# An antibody Fv against a DUF6876 family protein from Bacteroidota

Target sequence: METTLSPQEIRENLAQFHGTENFYKHPLCNVIWTDGAQYVIDSCNAHWLVSDVSIQCDALKDKSEFIKVQLSCENEKGTLEYTNGNGKLLHVHEYRYTDFPLDVIAFYYTNGTLLLPSEY

Starting Fv (chains H: and L:, each numbered sequentially): VH: EVQLVESGGGLVQPGGSLRLSCAASGFTYKINTMHWVRQAPGKGLEWVASISTIVGKSYYADSVKGRFTISADTSKNTAYLQMNSLRAEDTAVYYCARLHGSAFVLSDYFDYWGQGTLVTVSS VL: DIQMTQSPSSLSASVGDRVTITCRASQSTTNGVAWYQQKPGKAPKLLIYSNNKLQSGVPSRFSGSRSGTDFTLTISSLQPEDFATYYCQQDNLPPFTFGQGTKVEIK

Computed backbone of the complex, before any changes:
């Protein structure tokens, strides 16, 4: 039996990730991610997002010890903002098209690890 | 019901040591982070130390770096602050607090605070 | 890098007055602000998170807003139990810094 989760159900499930049992490794850069980030991949068909974020955070790691990454989606377009822990902009990437199912999502990156804010 | 309870405060001479504990209860999950915030008499809030076991890092305010050590025992949902080489300016009420975050809010916030434990450093 | 300057440092007001407290960021930021209330001898208590979201159990007379680098806490009609010190905070990464506090005294 298979069920398709609504955006609201995905948000509710994401809120339950308060830590991680497993870490997952990016194939091309020295970044790992948590069960929460993996759930975004699986529930939102978003390996492209987590991979892009991992590569960009690895490139930015010497500019900030902590990076917040926020995807905002509107009209099937996406804006991916990378900030330090004080909300100062480090980098922006624009997606001309995305079918990401949520209006917004954020990740934290620090010490080589990509995670959800609820896991931090 | 979520609670944070500090213990271990007291009177100590300069140069002495104390170990504070913060016991967390009422959470349905293991606590991976904890924060210590202190307040000297009549003064504002000052962050002291933080630990995140998920990312394997501990953080310290410059005023305590090298003297204080934060640690956690996740099996007991308890965090500790080992305070060595205490000085008069370390006199304060020490609070433990949980920082809460979400992928859907603008910023993290301290949603739970303990009642505090008083540390007095006096000769 | 980003300093949060809180004003005023103290104020006196009468029951029923509208009270406004401001925190100003030294630079542009995408972060939201949390506001805390602390009564004498008590732990701080969260009032507002993400600029304008009310924590559960907080009376609706408390509200928050943002304009550019200015973040505002408003008490629409001051009550005797609102006599306290108020702090703002916006950091996601240590060091966590609080505004220096605003003491609200009732005349």
């Amino acid at each position: 039996m298979e069920t398709t989760l609504s955006p609201q159900e995905i948000r509710e499930n994401l809120a339950q990730f308060h830590g991680t049992e497993n870490f997952y490794k990016h194939p091309l850069c020295n970044v790992i991610w948590t069960d929460g980030a993996q759930y975004v991949i699986d529930s939102c068909n978003a390996h492209w997002l987590v991979s892009d974020v991992s590569i960009q955070c690895d490139a930015l790691k010497d500019k900030s010890e902590f990076i917040k990454v926020q995807l905002s989606c509107e009209n099937e377009k996406g804006t991916l903002e990378y900030t330090n822990g004080n909300g100062k902009l480090l980098h922006v990437h624009e997606y001309r098209y995305t079918d990401f199912p949520l209006d917004v999502i954020a990740f934290y990156y620090t010490n080589g690890t990509l995670l959800l804010p609820s896991e931090y | 019901e979520v609670q944070l309870v500090e213990s271990g405060g007291g009177l100590v001479q300069p140069g002495g040591s104390l170990r504070l504990s913060c016991a967390a209860s009422g959470f349905t999950y293991k606590i991976n982070t904890m924060h210590w915030v202190r307040q000297a008499p009549g003064k504002g809030l000052e962050w002291v130390a933080s630990i995140s076991t998920i990312v394997g890092k501990s953080y310290y305010a410059d005023s305590v770096k090298g003297r204080f050590t934060i640690s956690a025992d996740t099996s007991k949902n308890t965090a500790y602050l080992q305070m060595n080489s205490l000085r008069a300016e370390d006199t304060a009420v020490y609070y433990c607090a949980r920082l809460h975050g979400s992928a859907f809010v603008l910023s993290d916030y301290f949603d739970y605070w303990g009642q505090g434990t008083l540390v007095t450093v006096s000769s | 890098d980003i300093q949060m300057t809180q004003s005023p440092s103290s104020l006196s007001a009468s029951v029923g007055d509208r009270v406004t407290i401001t925190c100003r960021a030294s630079q542009s930021t995408t972060n939201g602000v949390a506001w805390y209330q602390q009564k004498p001898g008590k732990a701080p208590k969260l009032l507002i998170y993400s600029n304008n979201k009310l924590q559960s159990g907080v009376p609706s007379r408390f509200s928050g807003s943002r304009s550019g680098t200015d973040f505002t806490l408003t008490i629409s009609s001051l009550q005797p139990e609102d006599f306290a010190t108020y702090y703002c905070q916006q950091d996601n990464l240590p060091p966590f810094t609080f505004g220096q506090g605003t003491k609200v005294e009732i005349k």

All structures and binding effects here are computed predictions, not measurements, and may be mistaken.

## Around the target's C-terminus and Asn86

Let's begin with H:Ser52Asn, in CDR-H2, where the serine only grazed the target's last residue, Tyr120. With asparagine in place, the target was predicted to be engaged better, and this variant became the parent. The longer side chain rested against Tyr120, probably filling space that serine had left open.

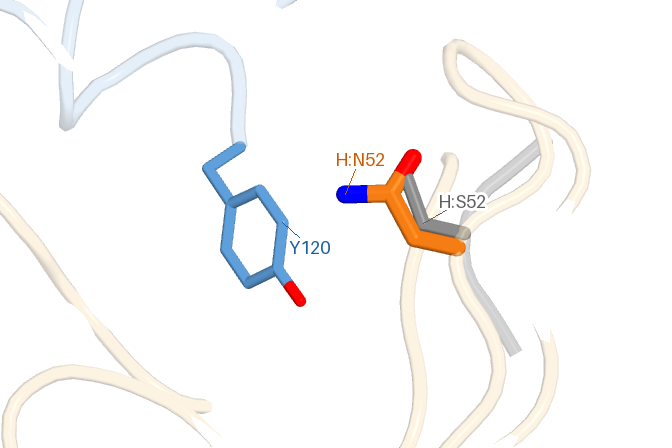
H:Ser52Asn beside target Tyr120, with the old side chain gray, the new one orange and the target blue. Throughout, dashed lines are the polar contacts of just the one model drawn; only those that persist from model to model count as bonds in the text.

Next came L:Asp91Tyr, in CDR-L3, whose aspartate hydrogen-bonded to target Asn86. The computed outcome was negative for binding, so the parent stayed. The ring hardly reached target Tyr108 and Tyr120, and neighboring L:Asn92 lost its backbone bond to target Gly85, suggesting that the bulk unsettled the loop.

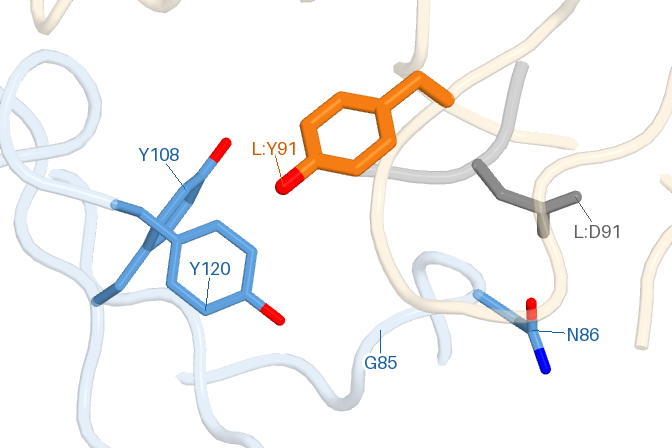
L:Asp91Tyr with target Gly85, Asn86, Tyr108 and Tyr120.

In CDR-H3, H:Asp108Asn replaced a residue that both pressed against and hydrogen-bonded to target Tyr108. Carrying it, the Fv was probably a far weaker binder than the parent. The hydrogen bond survived, but the packing went, as did the backbone bond from H:Leu106 to target Lys68. With size nearly unchanged, the negative charge was likely what mattered.

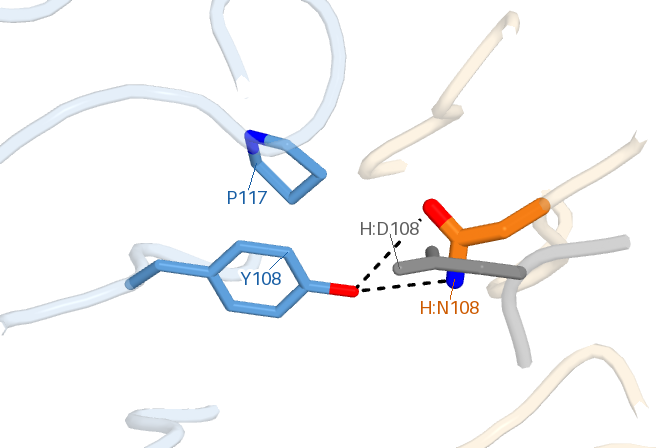
H:Asp108Asn with target Tyr108 and Pro117.

L:Thr30Met altered CDR-L1 where its backbone bonded to that of target Gly87. Predicted engagement fell below the parent's. Methionine merely brushed target Glu81, Thr83 and Gly87, and the bond disappeared. Perhaps compact, branched threonine helped hold the backbone in position.

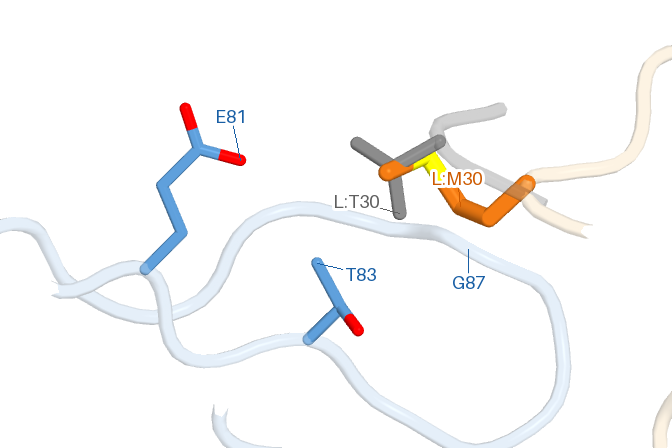
L:Thr30Met with target Glu81, Thr83 and Gly87.

## The heavy-chain loops and neighboring CDR-L3

H:Asn52Leu + H:Asp108Ser changed residues lying against target Tyr120 and Tyr108, respectively. The computed result was strongly negative, and the pair was dropped. No reliable binding arrangement emerged. Losing the aspartate's charge again was a plausible cause, though leucine may have contributed.

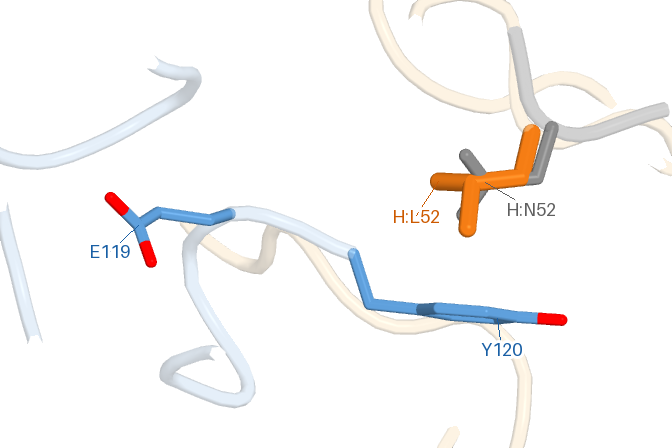
H:Asn52Leu, laid onto the parent's pose, with target Glu119 and Tyr120.

Now consider H:Thr33Asp, in CDR-H1, where threonine touched target Tyr120 and hydrogen-bonded to its backbone. This Fv was likely a weaker binder than the parent. Aspartate kept the packing but lost the bond, and its charge may have been unwelcome near the target's terminal carboxylate.

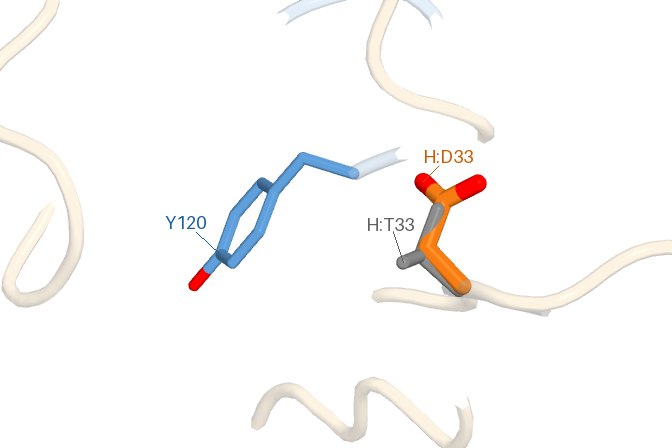
H:Thr33Asp beside target Tyr120.

H:Phe104Leu + H:Leu106Asn edited CDR-H3, where the phenylalanine lay against target Arg11 and Leu14 and the leucine's backbone bonded to target Lys68. The modelled target was held less well than by the parent. H:Leu104 kept those same partners, and H:Asn106 hydrogen-bonded to Lys68. Reduced hydrophobic surface could explain the loss, but neither edit was tested alone.

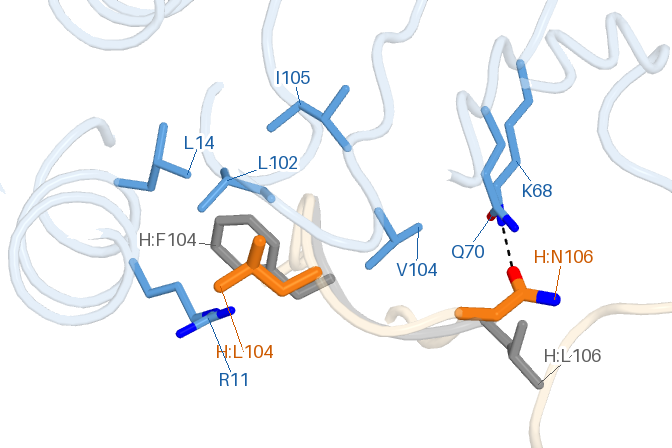
H:Phe104Leu + H:Leu106Asn with target Arg11, Leu14, Lys68, Gln70 and Val104.

Then came H:Thr33Ser + L:Leu93Tyr. The threonine was bonded to target Tyr120, while the CDR-L3 leucine nestled among target Phe66, Gly85, Tyr108 and Tyr120. The computed effect was positive, and both edits entered the parent. Serine scarcely touched Tyr120, whereas tyrosine packed against target Glu65 and Phe66 and hydrogen-bonded to Glu65. That bond may have helped, although the credit could not be divided.

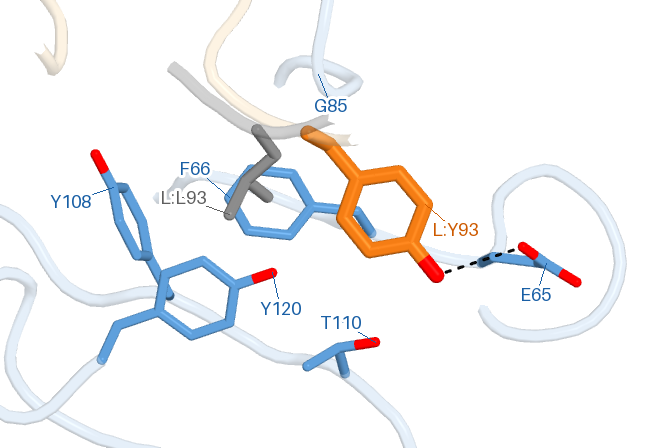
L:Leu93Tyr with target Glu65, Phe66, Gly85, Tyr108 and Tyr120.

H:Val55His + H:Phe104Ile changed a CDR-H2 valine that sat on target Thr110 and Leu115, its backbone bonded to Asn111, and the phenylalanine covering target Arg11, Leu14 and Val104. The resulting Fv was expected to bind far more weakly than the parent. It found no dependable placement, possibly because both hydrophobic contacts were disturbed at once.

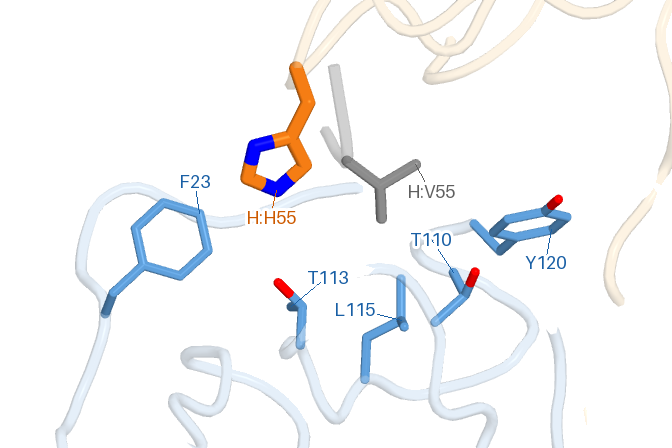
H:Val55His, laid onto the parent's pose, with target Phe23, Thr110, Thr113 and Leu115.

## The light chain near target Lys68, with heavy-chain edits

L:Asn31Glu replaced a CDR-L1 residue that bonded to the backbone of target Gly85 and leaned on Asn86. Engagement was predicted to be worse than the parent's. Glutamate formed a salt bridge with target Lys68, but L:Thr29 and L:Thr30 lost their bonds to the backbone of target Asn86 and Gly87. The ion pair apparently did not repay that loss.

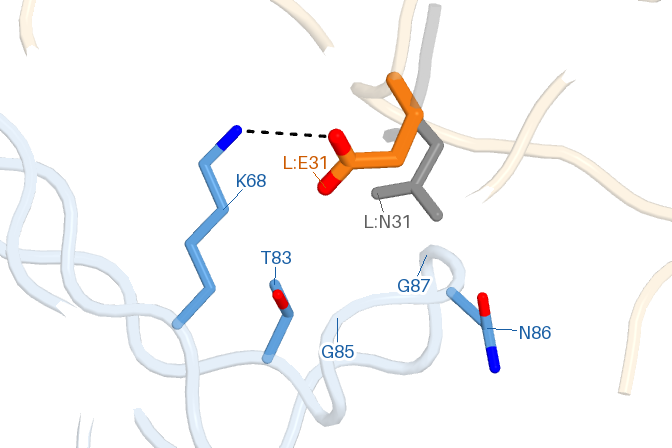
L:Asn31Glu with target Lys68, Gly85, Asn86 and Gly87.

H:Gly101Arg + L:Asn31Asp changed that same asparagine and a CDR-H3 glycine in faint contact with target Pro117 and Ser118. The computed outcome was sharply negative, leaving the parent unchanged. Aspartate also paired with Lys68, and arginine reached target Tyr108, Pro117 and Tyr120. However, H:Asp108 lost its packing and H:Leu106 its backbone bond. Arginine may have crowded the loop, though the acid was also suspect.

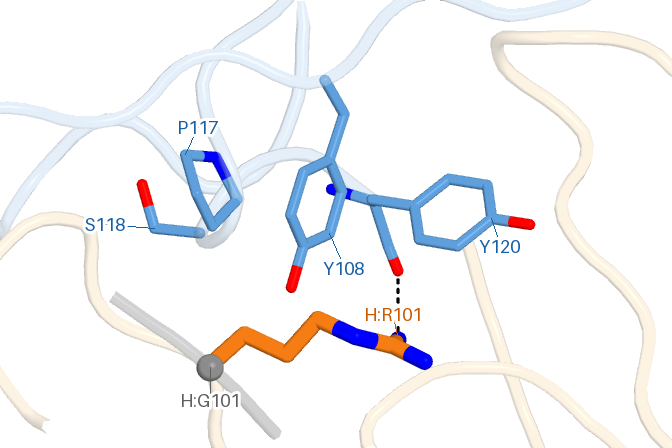
H:Gly101Arg with target Tyr108, Pro117, Ser118 and Tyr120.

In H:Tyr29Phe + L:Asp91Glu, the CDR-H1 tyrosine had rested on target His18, while the aspartate by now only skimmed target Gly85 and Asn86. This Fv was probably a much weaker binder than the parent. Phenylalanine still met His18, glutamate found no lasting partner, and backbone bonds to target Lys68 and Gly87 vanished. Position L:91 may have lacked room, as tyrosine had suggested, but the missing H:29 hydroxyl could also have mattered.

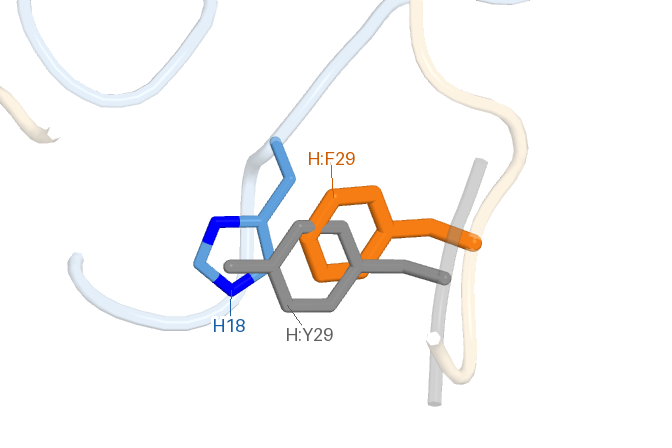
H:Tyr29Phe beside target His18.

## CDR-L3 around target Glu65 and Phe66

L:Pro95Tyr replaced a proline with no persistent target contact. The model had the target engaged better, making this the new parent. Tyrosine hydrogen-bonded to target Glu65, while L:Tyr93 gave up its own bond there. Either the new contact or a loop freed from proline's constraint could have been responsible.

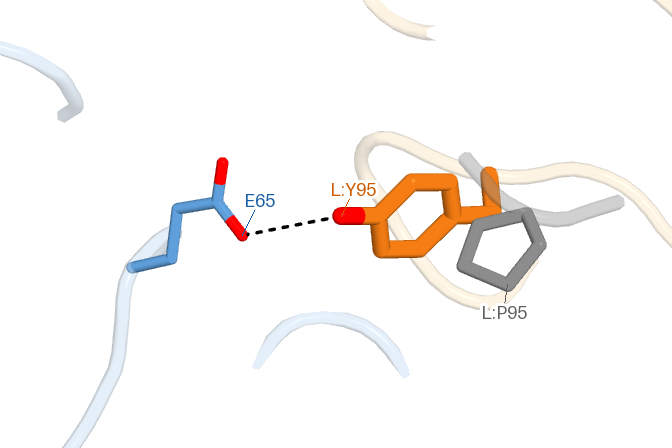
L:Pro95Tyr beside target Glu65.

H:Ser58Thr + L:Tyr93Leu changed a CDR-H2 serine that stood clear of the target and restored the original leucine. The outgoing tyrosine had packed against target Phe66, Gly85 and Tyr108, bonding to the latter two. The computed effect was positive, and both edits were kept. Leucine settled against target Phe66, Lys68 and Tyr108, retaining the backbone bond to Gly85. It perhaps fitted better once L:Tyr95 was present, although threonine, still out of contact, could have acted indirectly.

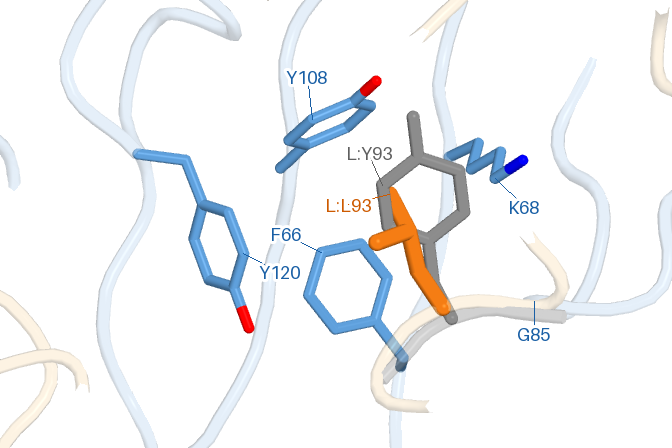
L:Tyr93Leu with target Phe66, Lys68, Gly85 and Tyr108.

L:Tyr95Leu removed the side chain bonded to target Glu65. This Fv was predicted to bind about as well as the parent, which was retained. Leucine made no sustained target contact, so the earlier gain probably owed more to replacing proline than to that hydrogen bond.

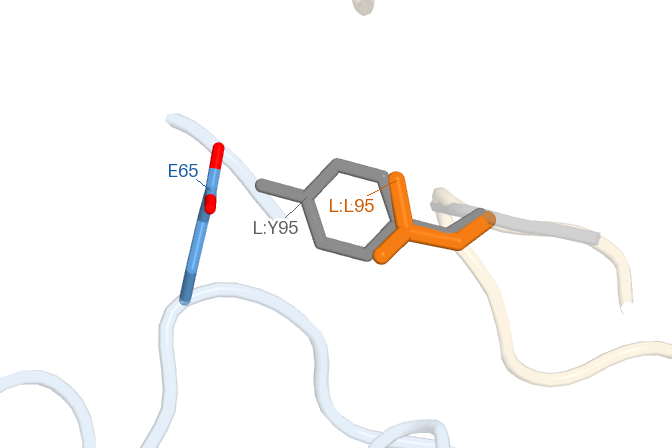
L:Tyr95Leu beside target Glu65.

## What the target wants

The best design carried H:Thr33Ser + H:Ser52Asn + H:Ser58Thr + L:Pro95Tyr and was predicted to bind far better than the start, with a confidently modelled interface.

Its sequence: VH: EVQLVESGGGLVQPGGSLRLSCAASGFTYKINSMHWVRQAPGKGLEWVASINTIVGKTYYADSVKGRFTISADTSKNTAYLQMNSLRAEDTAVYYCARLHGSAFVLSDYFDYWGQGTLVTVSS VL: DIQMTQSPSSLSASVGDRVTITCRASQSTTNGVAWYQQKPGKAPKLLIYSNNKLQSGVPSRFSGSRSGTDFTLTISSLQPEDFATYYCQQDNLPYFTFGQGTKVEIK

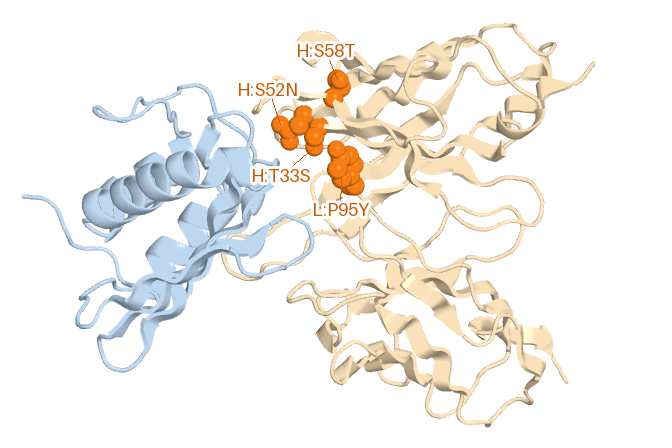
The whole final complex, with the target pale blue, the binder pale orange and side chains that differ from the start as orange spheres.

So, what did the predictions favor? In the heavy chain, they favored aspartate at H:108 against target Tyr108, with asparagine at H:52 and a small, neutral hydroxyl at H:33 beside target Tyr120. Paired edits also argued, less firmly, for keeping hydrophobic H:Val55 on target Thr110 and Leu115, H:Phe104 on Arg11 and Leu14, and H:Leu106 by Lys68 and Tyr108.

In the light chain, they favored L:Thr30 and neutral L:Asn31 bonding to the target's Gly85–Gly87 backbone, and short L:Asp91, which ended up in a salt bridge with target Lys68. Position L:93 suited a hydrophobic side chain against target Phe66, and L:95 did better with tyrosine or leucine than with proline.

They counseled against neutralizing H:108, placing acids at H:33 or L:31, and enlarging L:30, L:91 or possibly H:101. Several variants gained new contacts yet lost backbone hydrogen bonds, and were predicted to bind worse overall.